# Fitting a nanobody to a helical face of a Rhodococcus DUF3263 protein

This site asks a binder to cover nonpolar side chains, including a tryptophan and several leucines, without stranding the charged arginines and carboxylates among them. The target is a DUF3263 domain-containing protein from Rhodococcus, possibly just one domain of it. Nothing here is measured: both structures and binding outcomes are computed.

Target sequence: MMNSFDSAIVEFACEWLPYGTPPPEELLTQFGMTSTRYEQQLSRILDDYPSHIPLDTRRKLWLRLAERQAGLTRATASPV

Starting nanobody: EVQLVESGGGLVQAGGSLRLSCVASGIDISDHLMAWYRQPPGNERDWVATIFEEIILYADSVKGRFTVSRDNAKNTLYLQMNSLEPEDTATYYCWDLDTRIWGQGTLVTVSS

Predicted structure:
């Protein structure tokens, strides 16, 4: 079963699906996380709890994570 | 039994090309979210590319050199690898998000 923290991450990720990757400011405000840590947590939740998340939603969330790794969505922090 | 089987790996000179295949059996993967990963020797598994419907995404390190394609009639996912570099040496895996199944991998060695 997903705990309330994991559920909050998934709900937040779903709310942002139409808009792209959540801005770093929102992640710090809502969860106290960097974008990197948020993406790691989301990836873990998708791996650990696939039956808690409908297939179409899992596909969209994984695709968003892949877009971030491909540099196609708003970056969290550029090391520049 | 549901299986993904990669093939097409081997030894190739830098600058060369290889095409990897991932054949699915026991399921139809035509509408699945599929990905290629690779694991360099002694390192963690790295994402290479993702394909879903018309969307294909690549890691920066392979963009412009690797091409993913799918042949639905053969239930097969391909990875065309061009301009290979020694840093591309790894075991390559295909992955199906829908079923969470991994292939067993195929080794690619790029010599300088």
């Amino acid at each position: 079963m997903m705990n309330s923290f994991d559920s909050a991450i998934v709900e937040f990720a779903c709310e942002w699906l139409p808009y792209g990757t959540p801005p770093p400011e929102e992640l710090l405000t809502q969860f106290g996380m960097t974008s990197t840590r948020y993406e790691q947590q989301l990836s873990r939740i998708l791996d650990d709890y696939p039956s808690h998340i409908p297939l179409d939603t899992r596909r969209k969330l994984w695709l968003r994570l892949a877009e971030r790794q491909a540099g196609l969505t708003r970056a969290t922090a550029s090391p520049v | 039994e549901v299986q993904l089987v990669e093939s097409g790996g081997g030894l190739v000179q830098a600058g060369g090309s290889l095409r990897l295949s991932c054949v699915a059996s026991g399921i139809d993967i035509s509408d699945h979210l599929m990905a290629w990963y690779r694991q360099p020797p002694g390192n963690e598994r790295d994402w290479v590319a993702t394909i879903f419907e018309e969307i294909i995404l690549y890691a920066d390190s392979v963009k412009g050199r690797f091409t993913v394609s799918r042949d639905n009639a053969k239930n097969t996912l391909y990875l065309q690898m061009n301009s290979l570099e020694p840093e591309d040496t790894a075991t390559y895996y295909c992955w199906d998000l829908d079923t969470r199944i991994w292939g067993q991998g195929t080794l690619v060695t790029v010599s300088s």

Numbering is sequential along each chain, rather than following an antibody scheme. Each variant is built on and compared with the incumbent, the best design so far.

## The helical face and the loops that cover it

The first replacement is Asp28 to Ile, at a CDR1 position with no persistent target contact. Once it is made, the predicted interaction is strengthened, so Ile28 is kept. It makes no steady contact either, but the binder's Leu33, Tyr37 and Trp47 now rest against target Trp62, and its Arg100 no longer sits near the like charge of target Arg58. Any benefit seems indirect, perhaps through the shape of the loop.

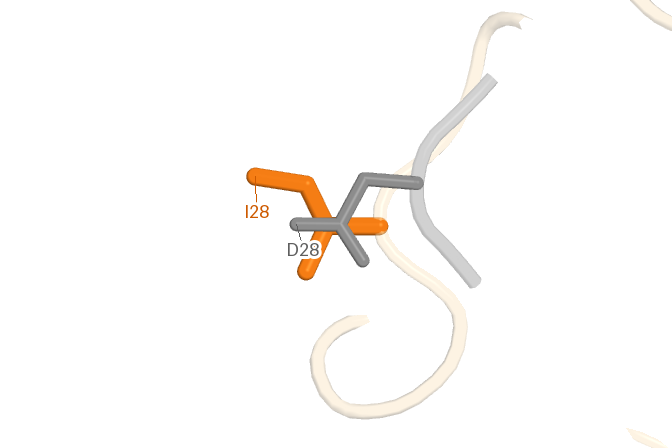
Asp28 to Ile, with the old side chain gray and the new one orange; target residues, blue in these close-ups, are too distant to appear here. These views use one predicted model apiece and draw its polar contacts as dashes; the text follows the consensus of the predictions, so the two can differ.

Leu57 to Tyr changes a CDR2 residue lying against target Ala66 and Glu67. In the model this looks like a downgrade, and the incumbent stays. The ring also reaches target Leu63, Ala70 and Leu72, but the newly gained packing on target Trp62 disappears. In this background, the extra reach may come at the expense of the central fit.

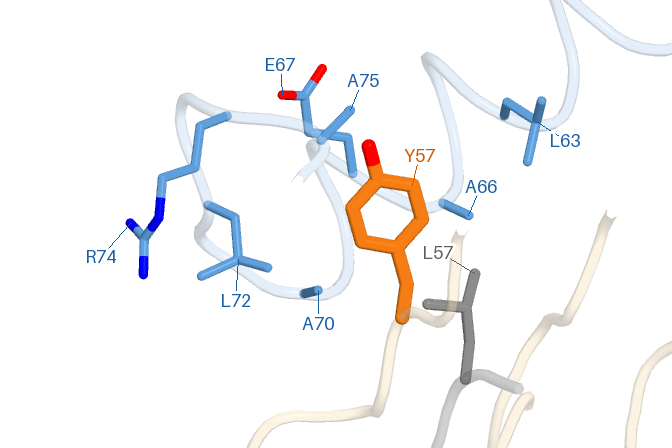
Leu57 to Tyr beside target Leu63, Ala66, Glu67, Ala70 and Leu72.

The next variant combines Leu57 to Tyr with His32 to Asn, at a CDR1 position lacking steady target contact. With both in place, the binder is predicted to bind far worse. No reliable bound arrangement emerges, so there are no new contacts to interpret.

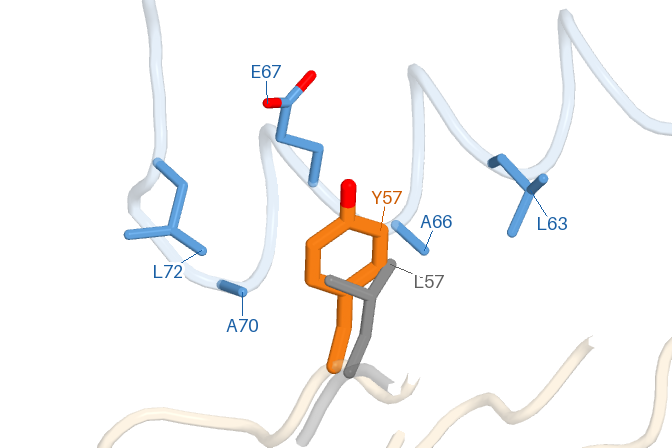
Leu57 to Tyr in the paired variant, with target Leu63, Ala66, Glu67, Ala70 and Leu72.

Asp98 to Trp replaces a CDR3 residue that forms a salt bridge with target Arg59, hydrogen-bonds to Arg58 through backbone and leans on Leu55. The predicted interaction is severely undermined, and the binder's placement becomes uncertain. A bulky, neutral indole cannot supply the salt bridge, and the spot probably suits a compact acid.

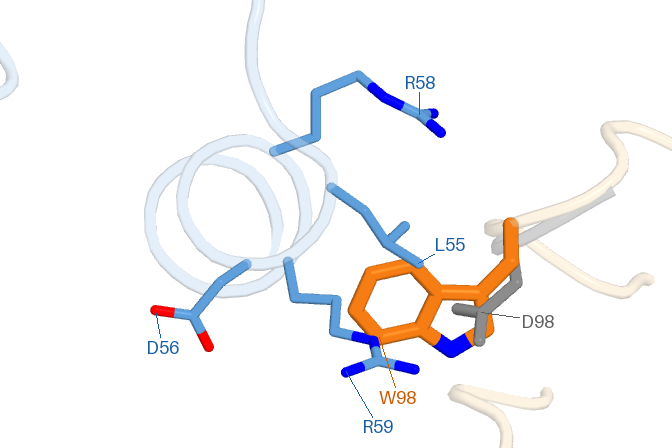
Asp98 to Trp, overlaid on the earlier pose, near target Leu55, Asp56, Arg58 and Arg59.

Phe52 to Leu alters a CDR2 ring that lies against target Arg59. Computationally, this is a major downgrade, with no dependable docking. A flat aromatic face is a good partner for arginine, and branched leucine is probably a poor stand-in despite being hydrophobic.

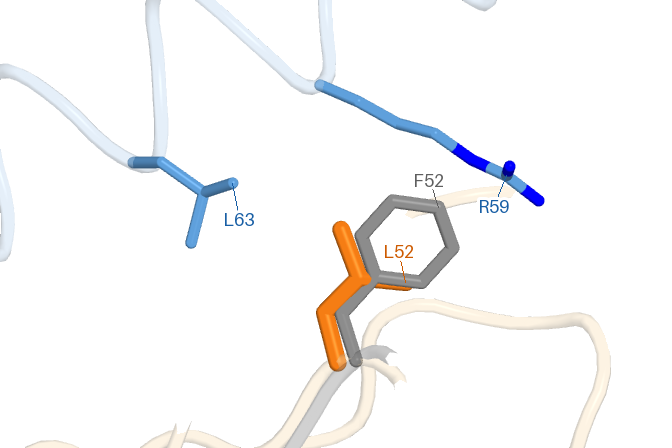
Phe52 to Leu next to target Arg59 and Leu63.

His32 to Asn is now tried alone, again removing a side chain with no steady hold on the target. Predicted binding is far worse, and the complex is poorly defined. This replacement is therefore enough to unsettle this incumbent, though the contacts do not say why.

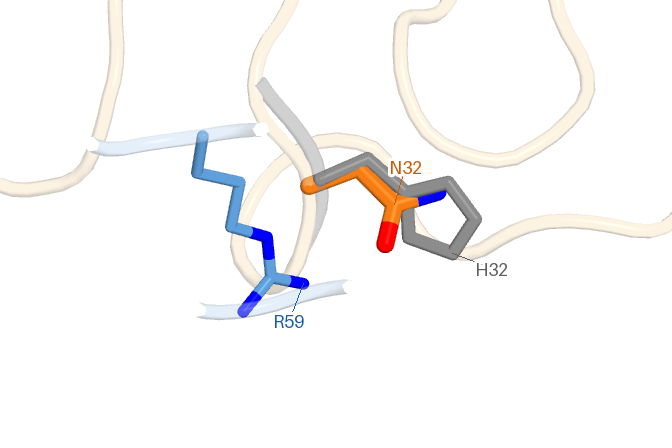
His32 to Asn, overlaid on the earlier pose, near target Arg59.

## The charged rim and the hydrophobic center

Asp31 to Asn in CDR1 comes together with Arg100 to Ala in CDR3. Asp31 has a backbone hydrogen bond with target Arg59, while Arg100 touches target Pro50 and hydrogen-bonds to the backbone of Asp47. The modelled interaction is strengthened, and both replacements are carried forward.

Asn31 keeps the backbone bond, and Ala100 nestles against target Asp47 and Pro50. The binder's Trp95 now touches that aspartate and its Trp102 hydrogen-bonds to it, although its Tyr37, Trp47 and Thr50 lose contact with target Trp62. Shortening the arginine may let this edge close up, but neither replacement is tested alone.

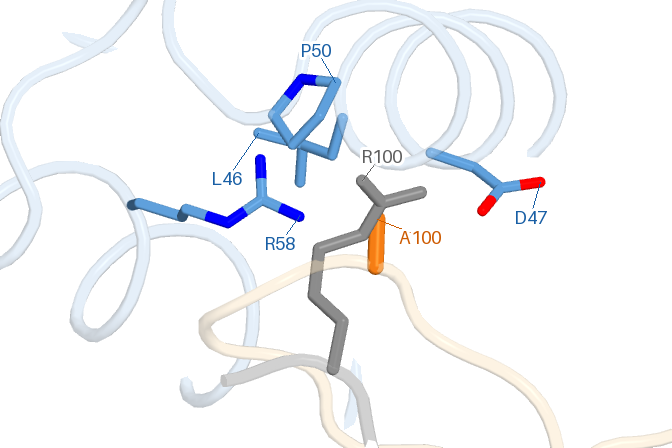
Arg100 to Ala among target Leu46, Asp47, Pro50 and Arg58.

Leu33 to Tyr, Tyr58 to Leu and Thr99 to Ile arrive as a set. Leu33 in CDR1 sits against target Arg59, Trp62 and Leu63, whereas Tyr58 in CDR2 only grazes target Ala70 and Thr99 in CDR3 only grazes Pro50. The calculation shows a steep downgrade and no trustworthy pose. Crowding at position 33 is plausible, but the three effects cannot be separated.

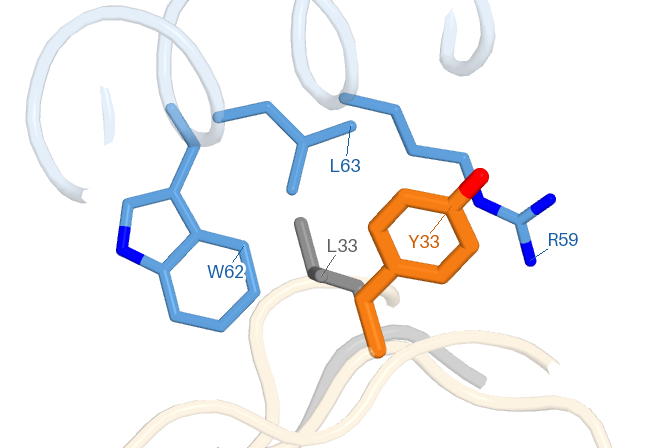
Leu33 to Tyr facing target Arg59, Trp62 and Leu63.

Tyr58 to Gln is paired with Asp98 to Glu. The tyrosine brushes target Ala70, and the aspartate engages target Leu55, Arg58 and Arg59. This binder is expected to bind far worse, and it finds no convincing position. Glutamate keeps the charge but adds a methylene, which could misplace the salt bridge, although the loss of Tyr58 may also matter.

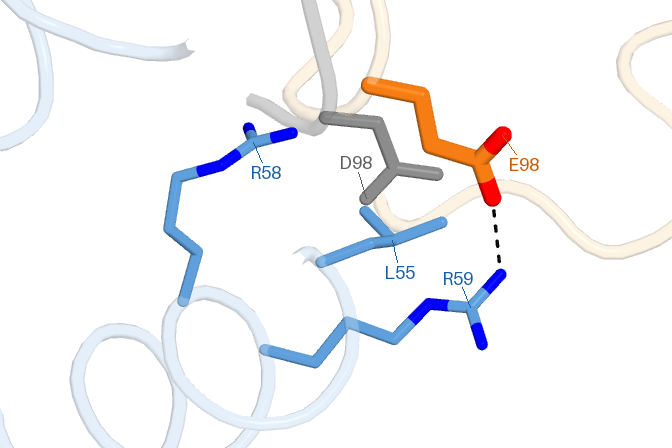
Asp98 to Glu beside target Leu55, Arg58 and Arg59.

Leu33 to Arg and Thr99 to Ser revisit the leucine on target Arg59, Trp62 and Leu63 and the threonine at the edge of Pro50. The predicted interaction is badly undermined, leaving the docking unresolved. A long cation would sit uneasily on nonpolar surface beside another arginine, though the serine's share is unknown.

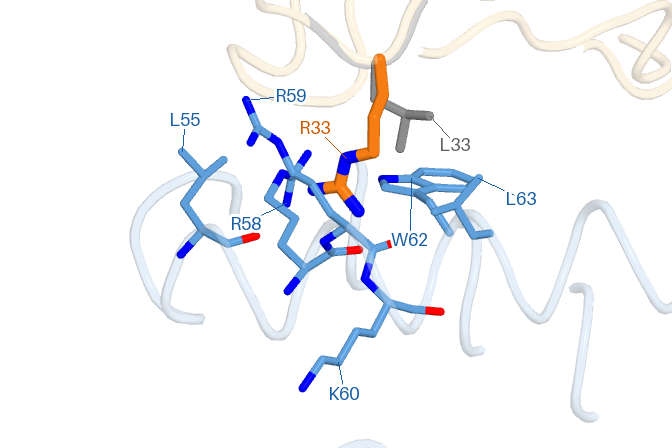
Leu33 to Arg, overlaid on the earlier pose, with target Arg58, Arg59, Lys60, Trp62 and Leu63.

Next come Leu57 to Met, Tyr58 to Met and Leu97 to Tyr. Leu57 covers target Ala66 and Glu67, and Tyr58 skims Ala70. Leu97 in CDR3 presses on target Trp62 and makes backbone hydrogen bonds with it and Arg58. The model reads this as a large downgrade, without a credible complex. A tyrosine at 97 might disturb that close approach, but the methionines could equally contribute.

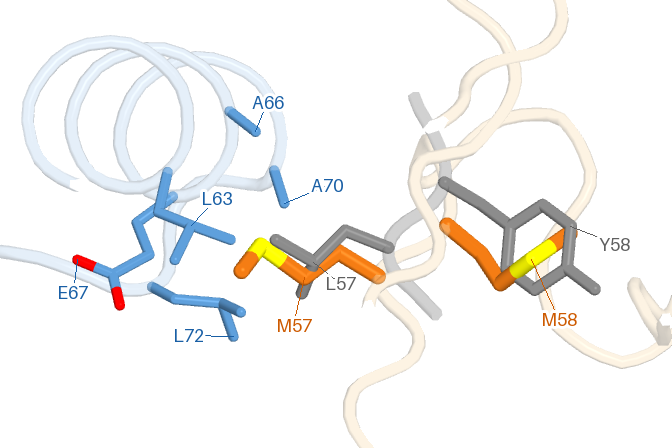
Leu57 to Met and Tyr58 to Met near target Leu63, Ala66, Glu67, Ala70 and Leu72.

His32 to Asn returns on the current incumbent, where the histidine just brushes target Arg59. Predicted binding is worse, so His32 stays. This time a pose survives, with Asn32 equally marginal. The binder's Tyr37 gains contact with target Trp62, and its Leu97 with Arg58 and Arg59, but its Trp95, Ala100 and Trp102 give up contacts with target Asp47. The effect seems to act through the seating of the whole binder.

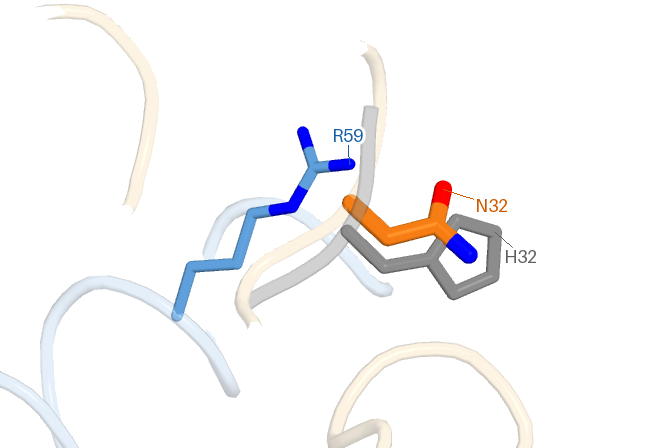
His32 to Asn on the updated incumbent, near target Arg59.

## The base of CDR3 and the CDR2 flank

Trp95 to Arg replaces a CDR3 residue touching target Asp47 and Trp62. The computed interaction is strengthened, and this variant becomes the incumbent. Arg95 forms a salt bridge with target Asp47, while the binder's Ala100 and Trp102 lose their contacts with it. The charge pair may help, and so may simply removing the bulky indole.

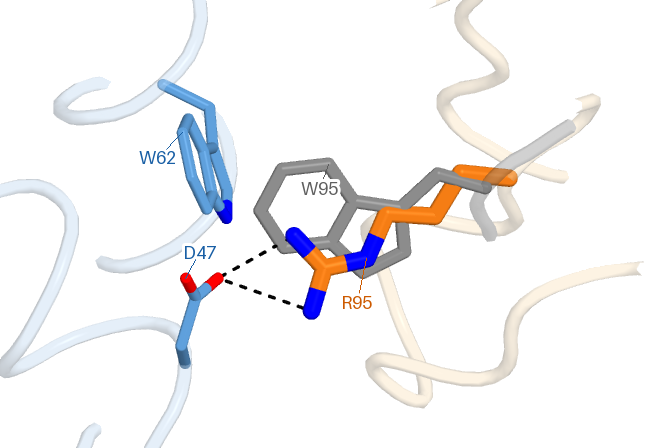
Trp95 to Arg with target Asp47 and Trp62.

Arg95 to Trp removes that salt bridge, and Ala100 to Gly takes away a methyl group resting on target Pro50. The modelled result is a large downgrade. Trp95 again touches target Asp47 and Trp62, while Gly100 hardly reaches Pro50 or Arg58. Restoring tryptophan undoes the previous gain, and glycine may add to the cost through lost packing and a floppier loop.

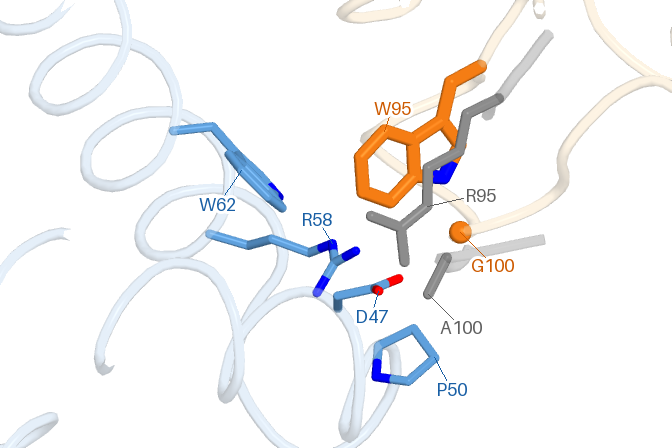
Arg95 to Trp and Ala100 to Gly around target Asp47, Pro50, Arg58 and Trp62.

Another variant combines His32 to Asn, Leu57 to Tyr and Arg95 to Val. The old residues respectively graze target Arg59, cover Ala66 and Glu67, and pair with Asp47. With these in place, the binder is predicted to bind better, and all three are kept.

Tyr57 lies on target Ala66, Glu67 and Leu72 and now hydrogen-bonds to Glu67. Asn32 remains peripheral, and Val95 has no steady target contact, so the salt bridge is evidently dispensable here. The binder's Thr50 meets target Ala66, its Ala100 returns to Asp47, and its Leu97 regains a backbone bond with Trp62. Asn32 and Tyr57 each fared worse alone on earlier incumbents. A smaller residue at 95 might allow a seating that suits them, but no single replacement can be credited.

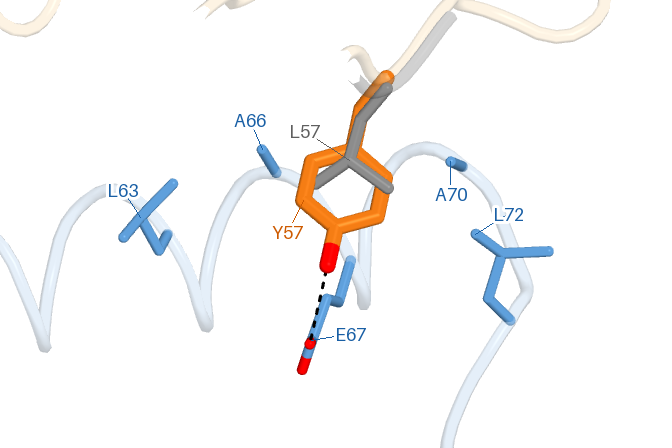
Leu57 to Tyr in the three-replacement variant, beside target Leu63, Ala66, Glu67, Ala70 and Leu72.

Thr50 to Tyr enlarges the CDR2 residue resting on target Ala66. The predicted interaction is sharply undermined, and Thr50 stays. The ring touches target Trp62 as well as Ala66, but the binder's Trp47 loses Ala66, its Leu97 loses the backbone bond with Trp62, and its Trp102 stops packing against Asp47. The tyrosine probably acts as a wedge between the surfaces.

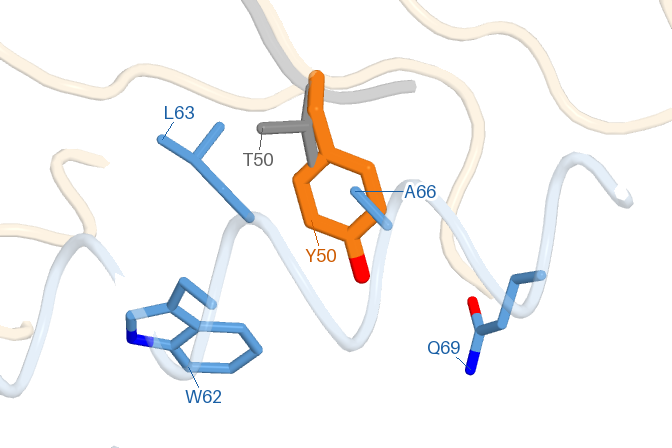
Thr50 to Tyr facing target Trp62, Leu63, Ala66 and Gln69.

## The whole interface

The best design carries Asp28 to Ile, Asp31 to Asn, His32 to Asn, Leu57 to Tyr, Trp95 to Val and Arg100 to Ala. It is predicted to bind far better than the starting nanobody, with a confidently modelled interface.

Final sequence: EVQLVESGGGLVQAGGSLRLSCVASGIIISNNLMAWYRQPPGNERDWVATIFEEIIYYADSVKGRFTVSRDNAKNTLYLQMNSLEPEDTATYYCVDLDTAIWGQGTLVTVSS

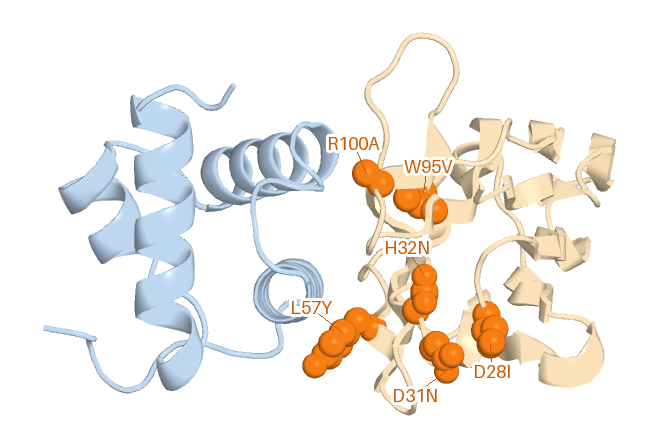
The final complex, with the target pale blue, the binder pale orange and the side chains that differ from the start as orange spheres.

Around target Arg59, the predictions favor a short acid at binder position 98 and an aromatic ring at 52. Over target Trp62 and Leu63, they favor keeping the leucines at 33 and 97, although those are only ever changed alongside other residues.

Toward target Ala66 through Leu72, the preferred model uses a compact Thr50, with framework Trp47 providing packing and framework Lys63 bonding to the backbone of target Ala70. The binder's Tyr57 suits target Glu67 only in the final combination. At target Asp47 and Pro50, the model uses a small Ala100 and a hydrogen bond from Trp102, with a side chain less bulky than tryptophan at 95. Away from the contact surface, it prefers Ile to Asp at 28.

The predictions argue against adding bulk at binder positions 50 or 98 and against losing the ring at 52, and less directly against glycine at 100. They also warn against judging a side chain by its reach alone, since its new contacts can cost better ones elsewhere.